Biochemist: The target is a CARD domain-containing protein from Patella caerulea.

Target sequence: MDQEKGRKPMSPQDQKQIQKNWGFLRENLRDHITLIRDALFAKMVLNTVDKAKIDKVIKTDDDDTAIDELLKILMRSDDGSFEKFVCCLKECGFHHMVTELCSEDNQDEDIVTTGEGG

Starting minibinder sequence: SSSSPSDEEQIILIRIMVKAMQEYAENGEYIDPDHIRSFIEDIKDIRDKTSNPKVKDVADAGIKKLEKLLNQ

Backbone model:
């Protein structure tokens, strides 16, 4: 039962990428919250409960707060979820965001990725 | 405050839905049939509301692909 995909938490490196780029992500996704929410749901990064939480925040607060909620959920998601998020950005046409997230400055942090041998 | 998705954004979303489910199936991973049915419902709603024949065609193709996965 422990061999299901997604049992490992998101790597500290991926979490730091989200943290370092939080404001950039909010600024660039605020006008596209429904698209990115639904794309991540389609890739099963978000479940039904997550989608409902984000929808509620859009309705009760604003799109910026909804992006914050989405990023918090992503931070707590399983290993591989950040890669799926980046794939969503590519597939949605947000190539400028992918370029920024994958730039050398963002990738050269002194962080041992998972460190697990598998 | 949020605007409705454009026709192109709807096409993108449908293709992401289908590709994601096909990818799970190709990897031998379990797919909850209710998840696939939810996607079919969403795509049908897009198809029913759009006036763009390209969106209708993409939606019809997507529904057929997802129904094939349900029948496997």

Structural biologist: The structures and binding effects here are all model predictions, so experiments might show something different.

Biochemist: Is complex formation favoured or disfavoured by E9D in the binder?

Structural biologist: Favoured, in the prediction, so this design becomes the baseline. In the binder's first helix, E9 rests against target L35. The shorter aspartate keeps that contact and hydrogen-bonds to target H32. Binder I12 and L13 also meet target L35, and binder A20 meets target A42, although binder M21 leaves target M44. The helix may be seating more snugly.

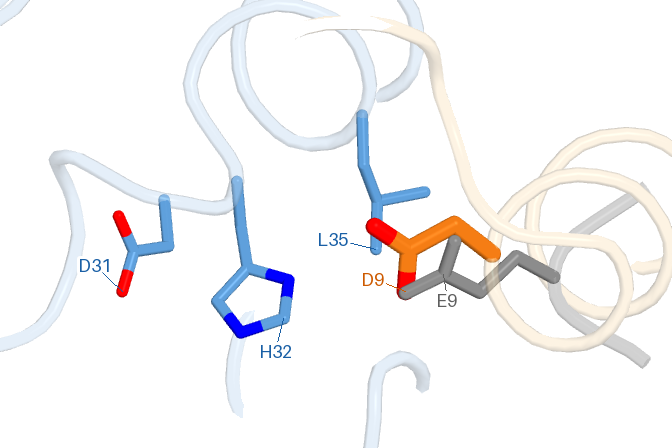
E9D is shown near target D31, H32 and L35, with the old side chain gray, the new one orange and target residues blue. Here and below, any dashes link polar atoms that lie close in one sampled model; the description keeps to bonds found in a majority of the models.

Biochemist: Is the I16L design better, worse or the same as the baseline for binding?

Structural biologist: Far worse, as modelled, so I16 stays. Both side chains touch target A39 and E91 from the first helix, and leucine adds target K43. Those contacts don't explain the drop, though isoleucine's branching may fit better.

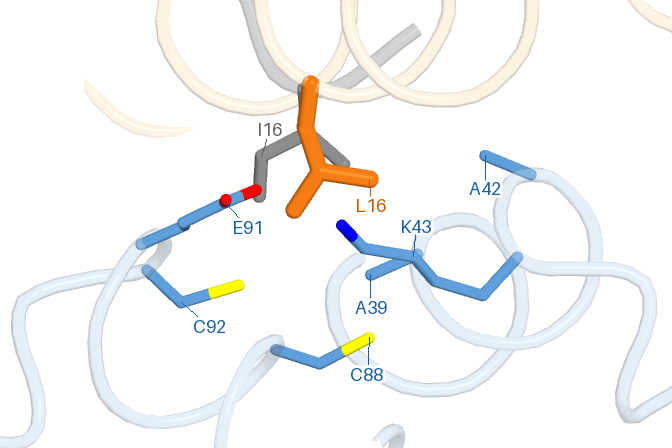
I16L is shown with target A39, K43, E91 and C92.

Biochemist: In what direction, if any, would L13A with F39N move binding?

Structural biologist: Upward, by prediction, and both carry forward. In the first helix, alanine gives up most of leucine's contact with target L35 and D38. In the second, asparagine keeps target F41 but loses A42. Meanwhile binder M17 reaches target D38, binder M21 reaches target A42, and binder H35 hydrogen-bonds to the backbone of target F41. Smaller side chains may let their neighbours settle closer, but neither substitution can be credited alone.

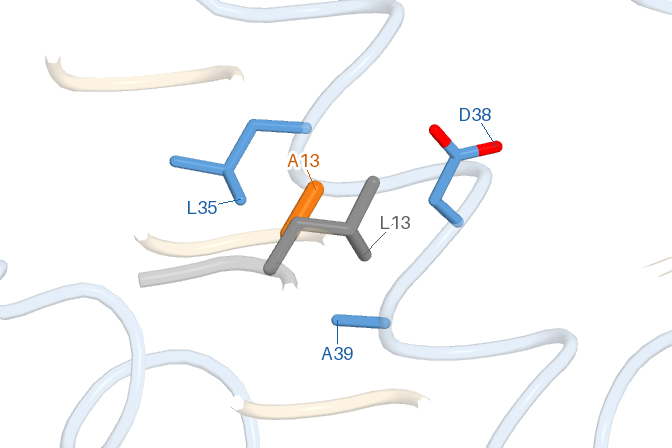
L13A is shown with target L35, D38 and A39.

Biochemist: Does the design with D9N, I16F and Y24H outperform the baseline?

Structural biologist: No, it is predicted to underperform badly, with no reliable bound arrangement. In the baseline, binder D9 bonds to target H32, binder I16 lies against target A39, E91 and C92, and binder Y24 bonds to the backbone of target K43. Disturbing any of these could be responsible.

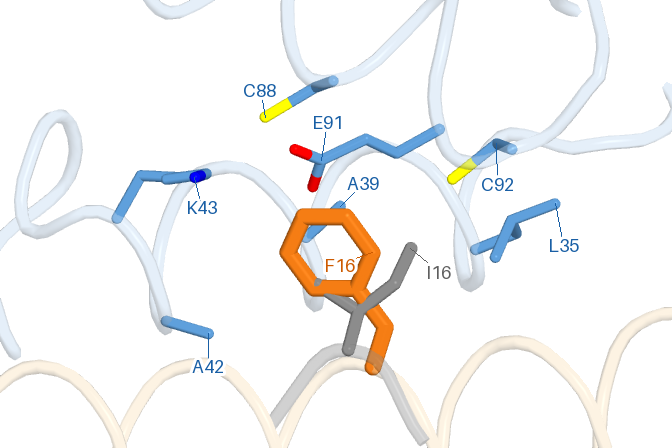
I16F is shown with target L35, A39, E91 and C92.

Biochemist: Is complex formation favoured or disfavoured by K19M, H35D and S38G?

Structural biologist: Strongly disfavoured in the model, which cannot place this binder with confidence. The substitutions remove K19's salt bridge to target E91, H35's ring against target F41 and M44, and S38's hydrogen bond to target K51. Glycine may also loosen the second helix, but these effects can't be separated.

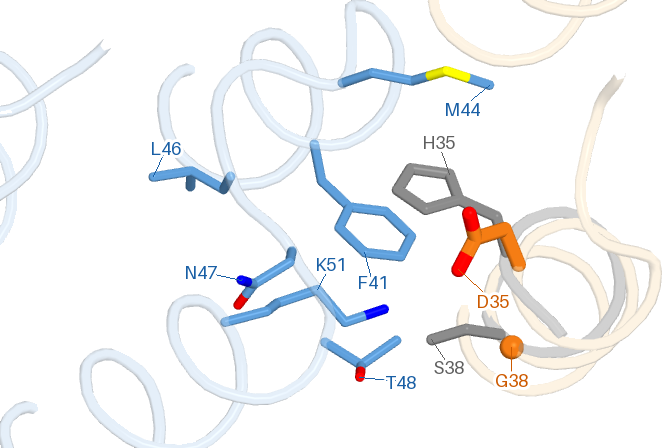
H35D and S38G are laid onto the baseline's pose, near target F41, M44 and K51.

Biochemist: Is S1K with N39Y better, worse or the same for binding?

Structural biologist: Far worse, by prediction. The binder's first residue only grazes target D62 and D63 either way, and tyrosine touches target F41 as asparagine does. However, binder M21 loses target A42, and binder Y24 stops packing against target K43. A large ring at 39 may hold the surfaces apart, which would fit the earlier gain involving F39N, though neither design isolates it.

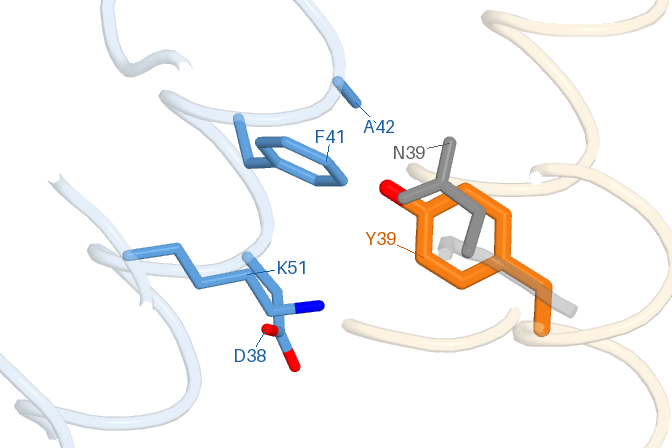
N39Y is shown with target D38, F41, A42 and K51.

Biochemist: Which way, if any, would Y24F, D32P and D42M move binding?

Structural biologist: Upward, as computed, and all three join the baseline. Phenylalanine stays against target K43 and M44 without tyrosine's hydrogen bond. In the binder's loop, proline reaches target M44, where aspartate has no lasting contact. In its second helix, D42 pairs with target K51 but sits near the like-charged target D38; methionine lies against both, plus target F41.

Trading repulsion for nonpolar contact plausibly helps, though each substitution's share is unknown. Elsewhere, binder H35 gains a hydrogen bond to the backbone of target A42, binder S38 loses its bond to target K51, and binder E23 approaches the like-charged target E91.

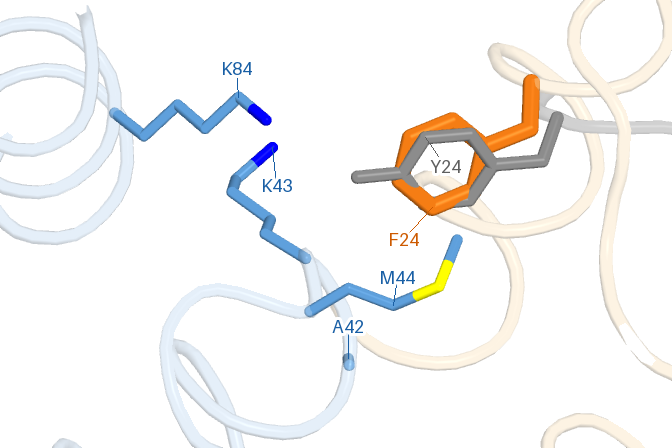
Y24F is shown with target A42, K43 and M44.

Biochemist: Does S38V outperform the baseline at binding?

Structural biologist: No, they are predicted to perform alike, so serine stays. Either small side chain rests on target F41 from the second helix, and valine's extra nonpolar surface seems to add little.

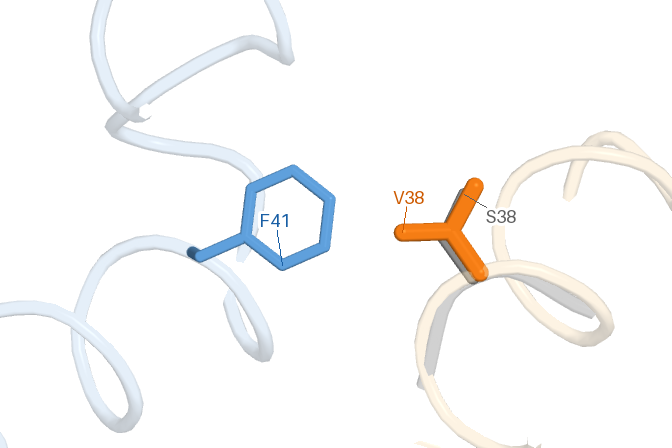
S38V is shown with target F41.

Biochemist: Does P5R favour or disfavour complex formation?

Structural biologist: Neither, in the model, so proline remains. Both residues touch target T34 from the binder's opening loop, and arginine gains no salt bridge.

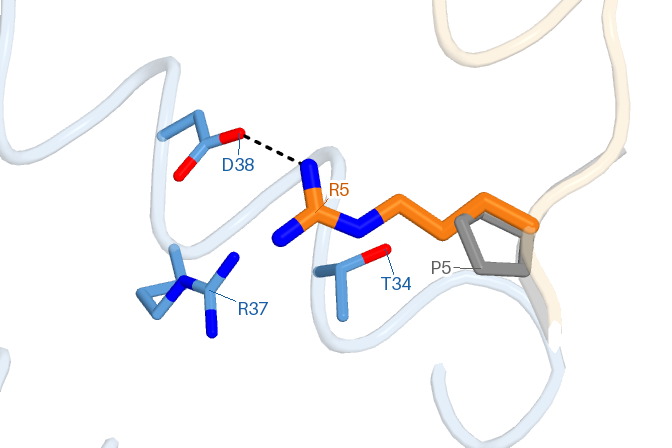
P5R is shown with target T34, R37 and D38.

Biochemist: Is F24R better, worse or the same as the baseline?

Structural biologist: About the same in predicted binding, and it isn't kept. Phenylalanine lies against target K43 and M44, whereas arginine only brushes M44. That aromatic packing therefore appears dispensable.

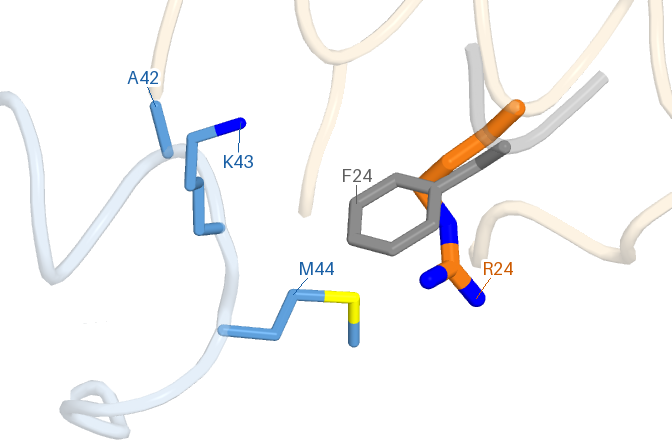
F24R is shown with target A42, K43 and M44.

Biochemist: In what direction, if any, would D9S with A13H move binding?

Structural biologist: Sharply downward, by prediction, leaving no trustworthy docked structure. Serine may be too short to keep aspartate's bond to target H32, and histidine may crowd target L35 and D38, which alanine hardly reaches. Either could account for it.

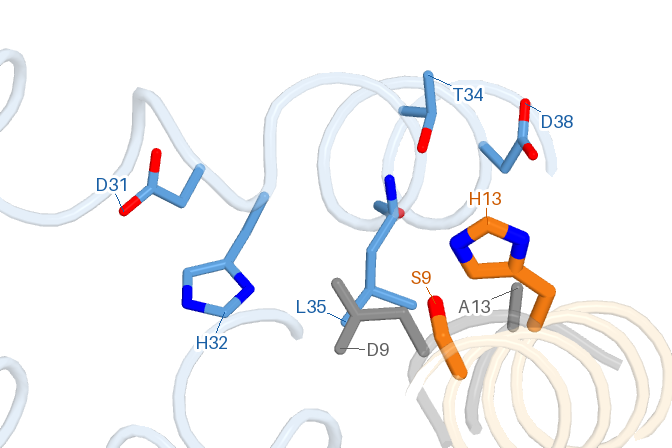
D9S and A13H are shown with target H32, L35 and D38.

Biochemist: Does combining D9N, I16M and F24V outperform the baseline?

Structural biologist: No, its computed binding is much poorer, and its placement is uncertain. Since binder position 24 tolerates arginine, suspicion falls more on losing D9 beside target H32, or I16 against target A39, E91 and C92.

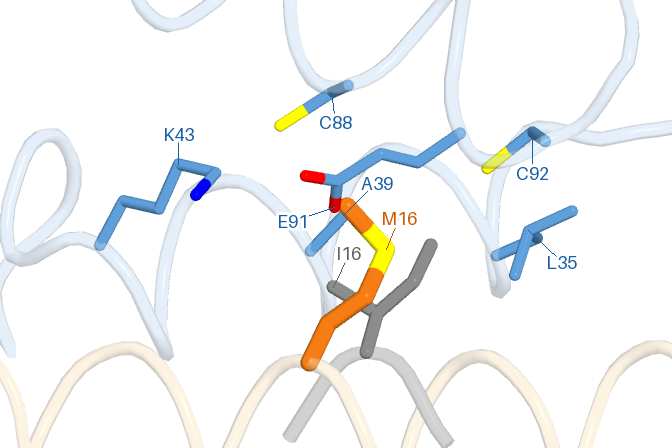
I16M is shown with target A39, E91 and C92.

Biochemist: Is complex formation favoured or disfavoured by K19R with F24K?

Structural biologist: Neither; predicted formation is about unchanged, and the baseline stands. Arginine loses K19's salt bridge to target E91, lysine at 24 only skims target M44, and binder M21 leaves target A42. This end of the first helix seems forgiving.

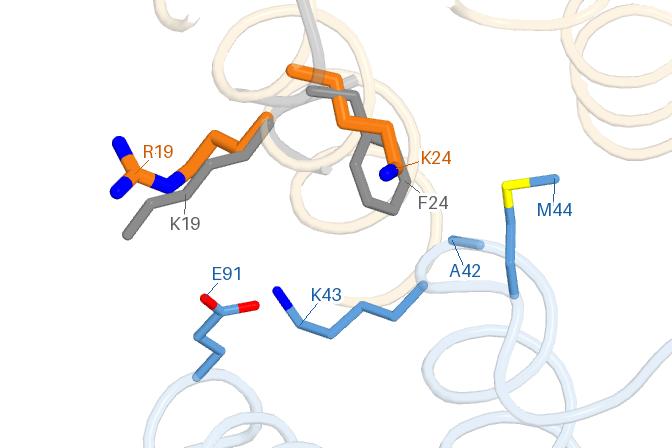
K19R and F24K are shown with target K43, M44 and E91.

Biochemist: Is the design with D9V, K19R and F24W better, worse or the same?

Structural biologist: Far worse, as modelled, with no dependable binding geometry. Valine cannot make aspartate's hydrogen bond to target H32. K19R is tolerated in the previous design, so D9V is a likelier cause, although tryptophan could also crowd target K43 and M44.

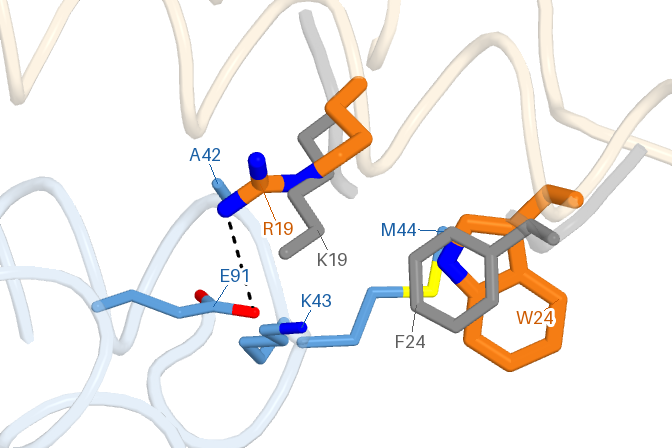
K19R and F24W are shown with target K43, M44 and E91.

Biochemist: Which way, if any, would I12M, A20T and M42L move binding?

Structural biologist: Predicted binding stays roughly put, so none is kept. Methionine at 12 adds target C92 to the existing L35 contact, and threonine at 20 keeps target A42 while hydrogen-bonding to target K43. Leucine at 42 holds target F41 and K51 but loses D38. These changes may cancel, or each may matter little.

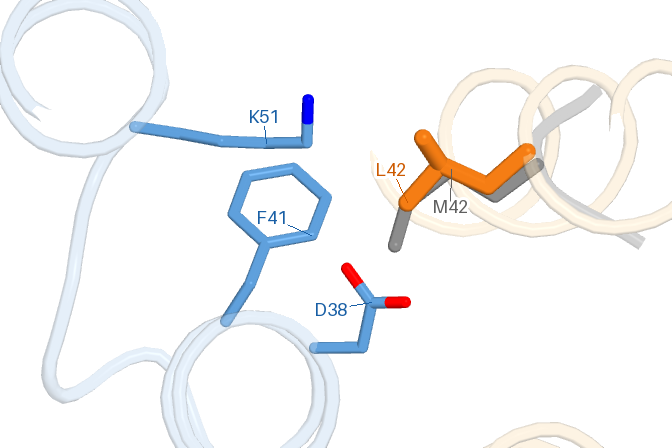
M42L is shown with target D38, F41 and K51.

Biochemist: Does M21V outperform the baseline?

Structural biologist: No, they are expected to bind alike, and methionine stays. The shorter valine loses this first-helix contact with target A42, suggesting that it contributes little.

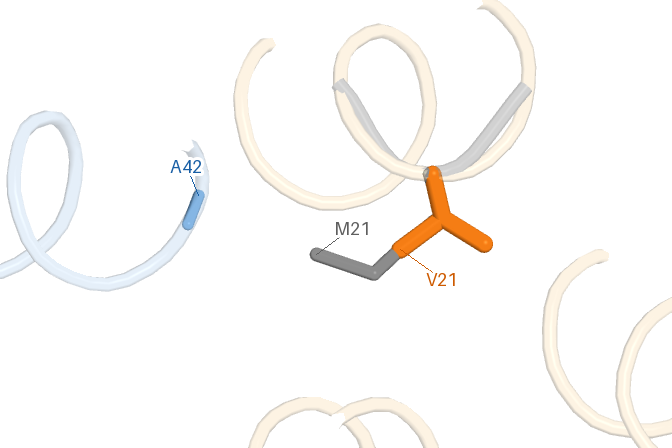
M21V is shown with target A42.

Biochemist: Do S3L and M42T favour or disfavour complex formation?

Structural biologist: Neither, by prediction, so the baseline holds. In the opening loop, leucine loses serine's faint contact with target D63. Threonine swaps methionine's broad packing for a hydrogen bond to target K51, which binder S38 also bonds to again. Binder K19 loses its salt bridge and binder H35 its bond to target A42, while binder E23 moves clear of target E91. The gains may offset the losses.

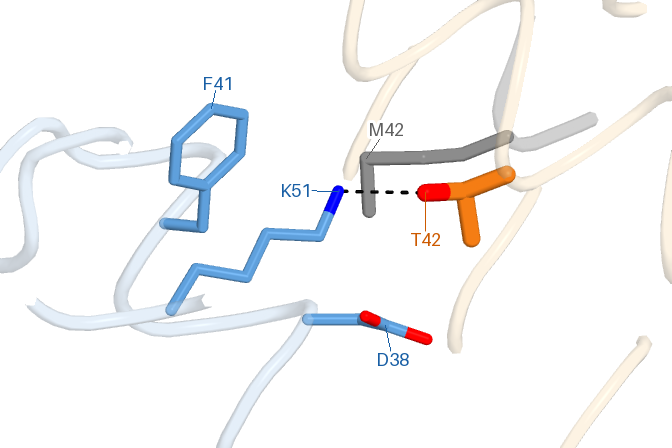
M42T is shown with target D38, F41 and K51.

Biochemist: Which design is best overall?

Structural biologist: The one carrying E9D, L13A, Y24F, D32P, F39N and D42M. Its predicted binding is far better than the starting design's, and its interface is modelled with confidence.

Its sequence is: SSSSPSDEDQIIAIRIMVKAMQEFAENGEYIPPDHIRSNIEMIKDIRDKTSNPKVKDVADAGIKKLEKLLNQ

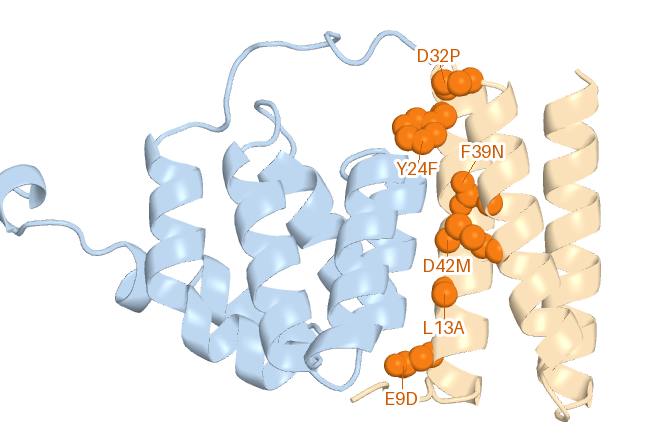
The whole final complex is shown with the target pale blue, the binder pale orange and side chains that differ from the start as orange spheres.

Biochemist: What does this target want from a binder?

Structural biologist: The predictions favour aspartate at binder position 9, bonding to target H32, and isoleucine at 16, against target A39, E91 and C92. Single substitutions support both.

Less certainly, because the evidence comes from combinations, they favour histidine at 35 against target F41, A42 and M44, proline at 32 beside target M44, and small residues at 13 and 39. At binder position 42, an uncharged side chain seems to suit the neighbouring target D38, with methionine, leucine and threonine all tolerated. Binder positions 5, 19, 21, 24 and 38 allow some variation.

The predictions argue against leucine at 16 and, more tentatively, against replacing the binder's D9 or H35 or putting bulky side chains at 13 and 39.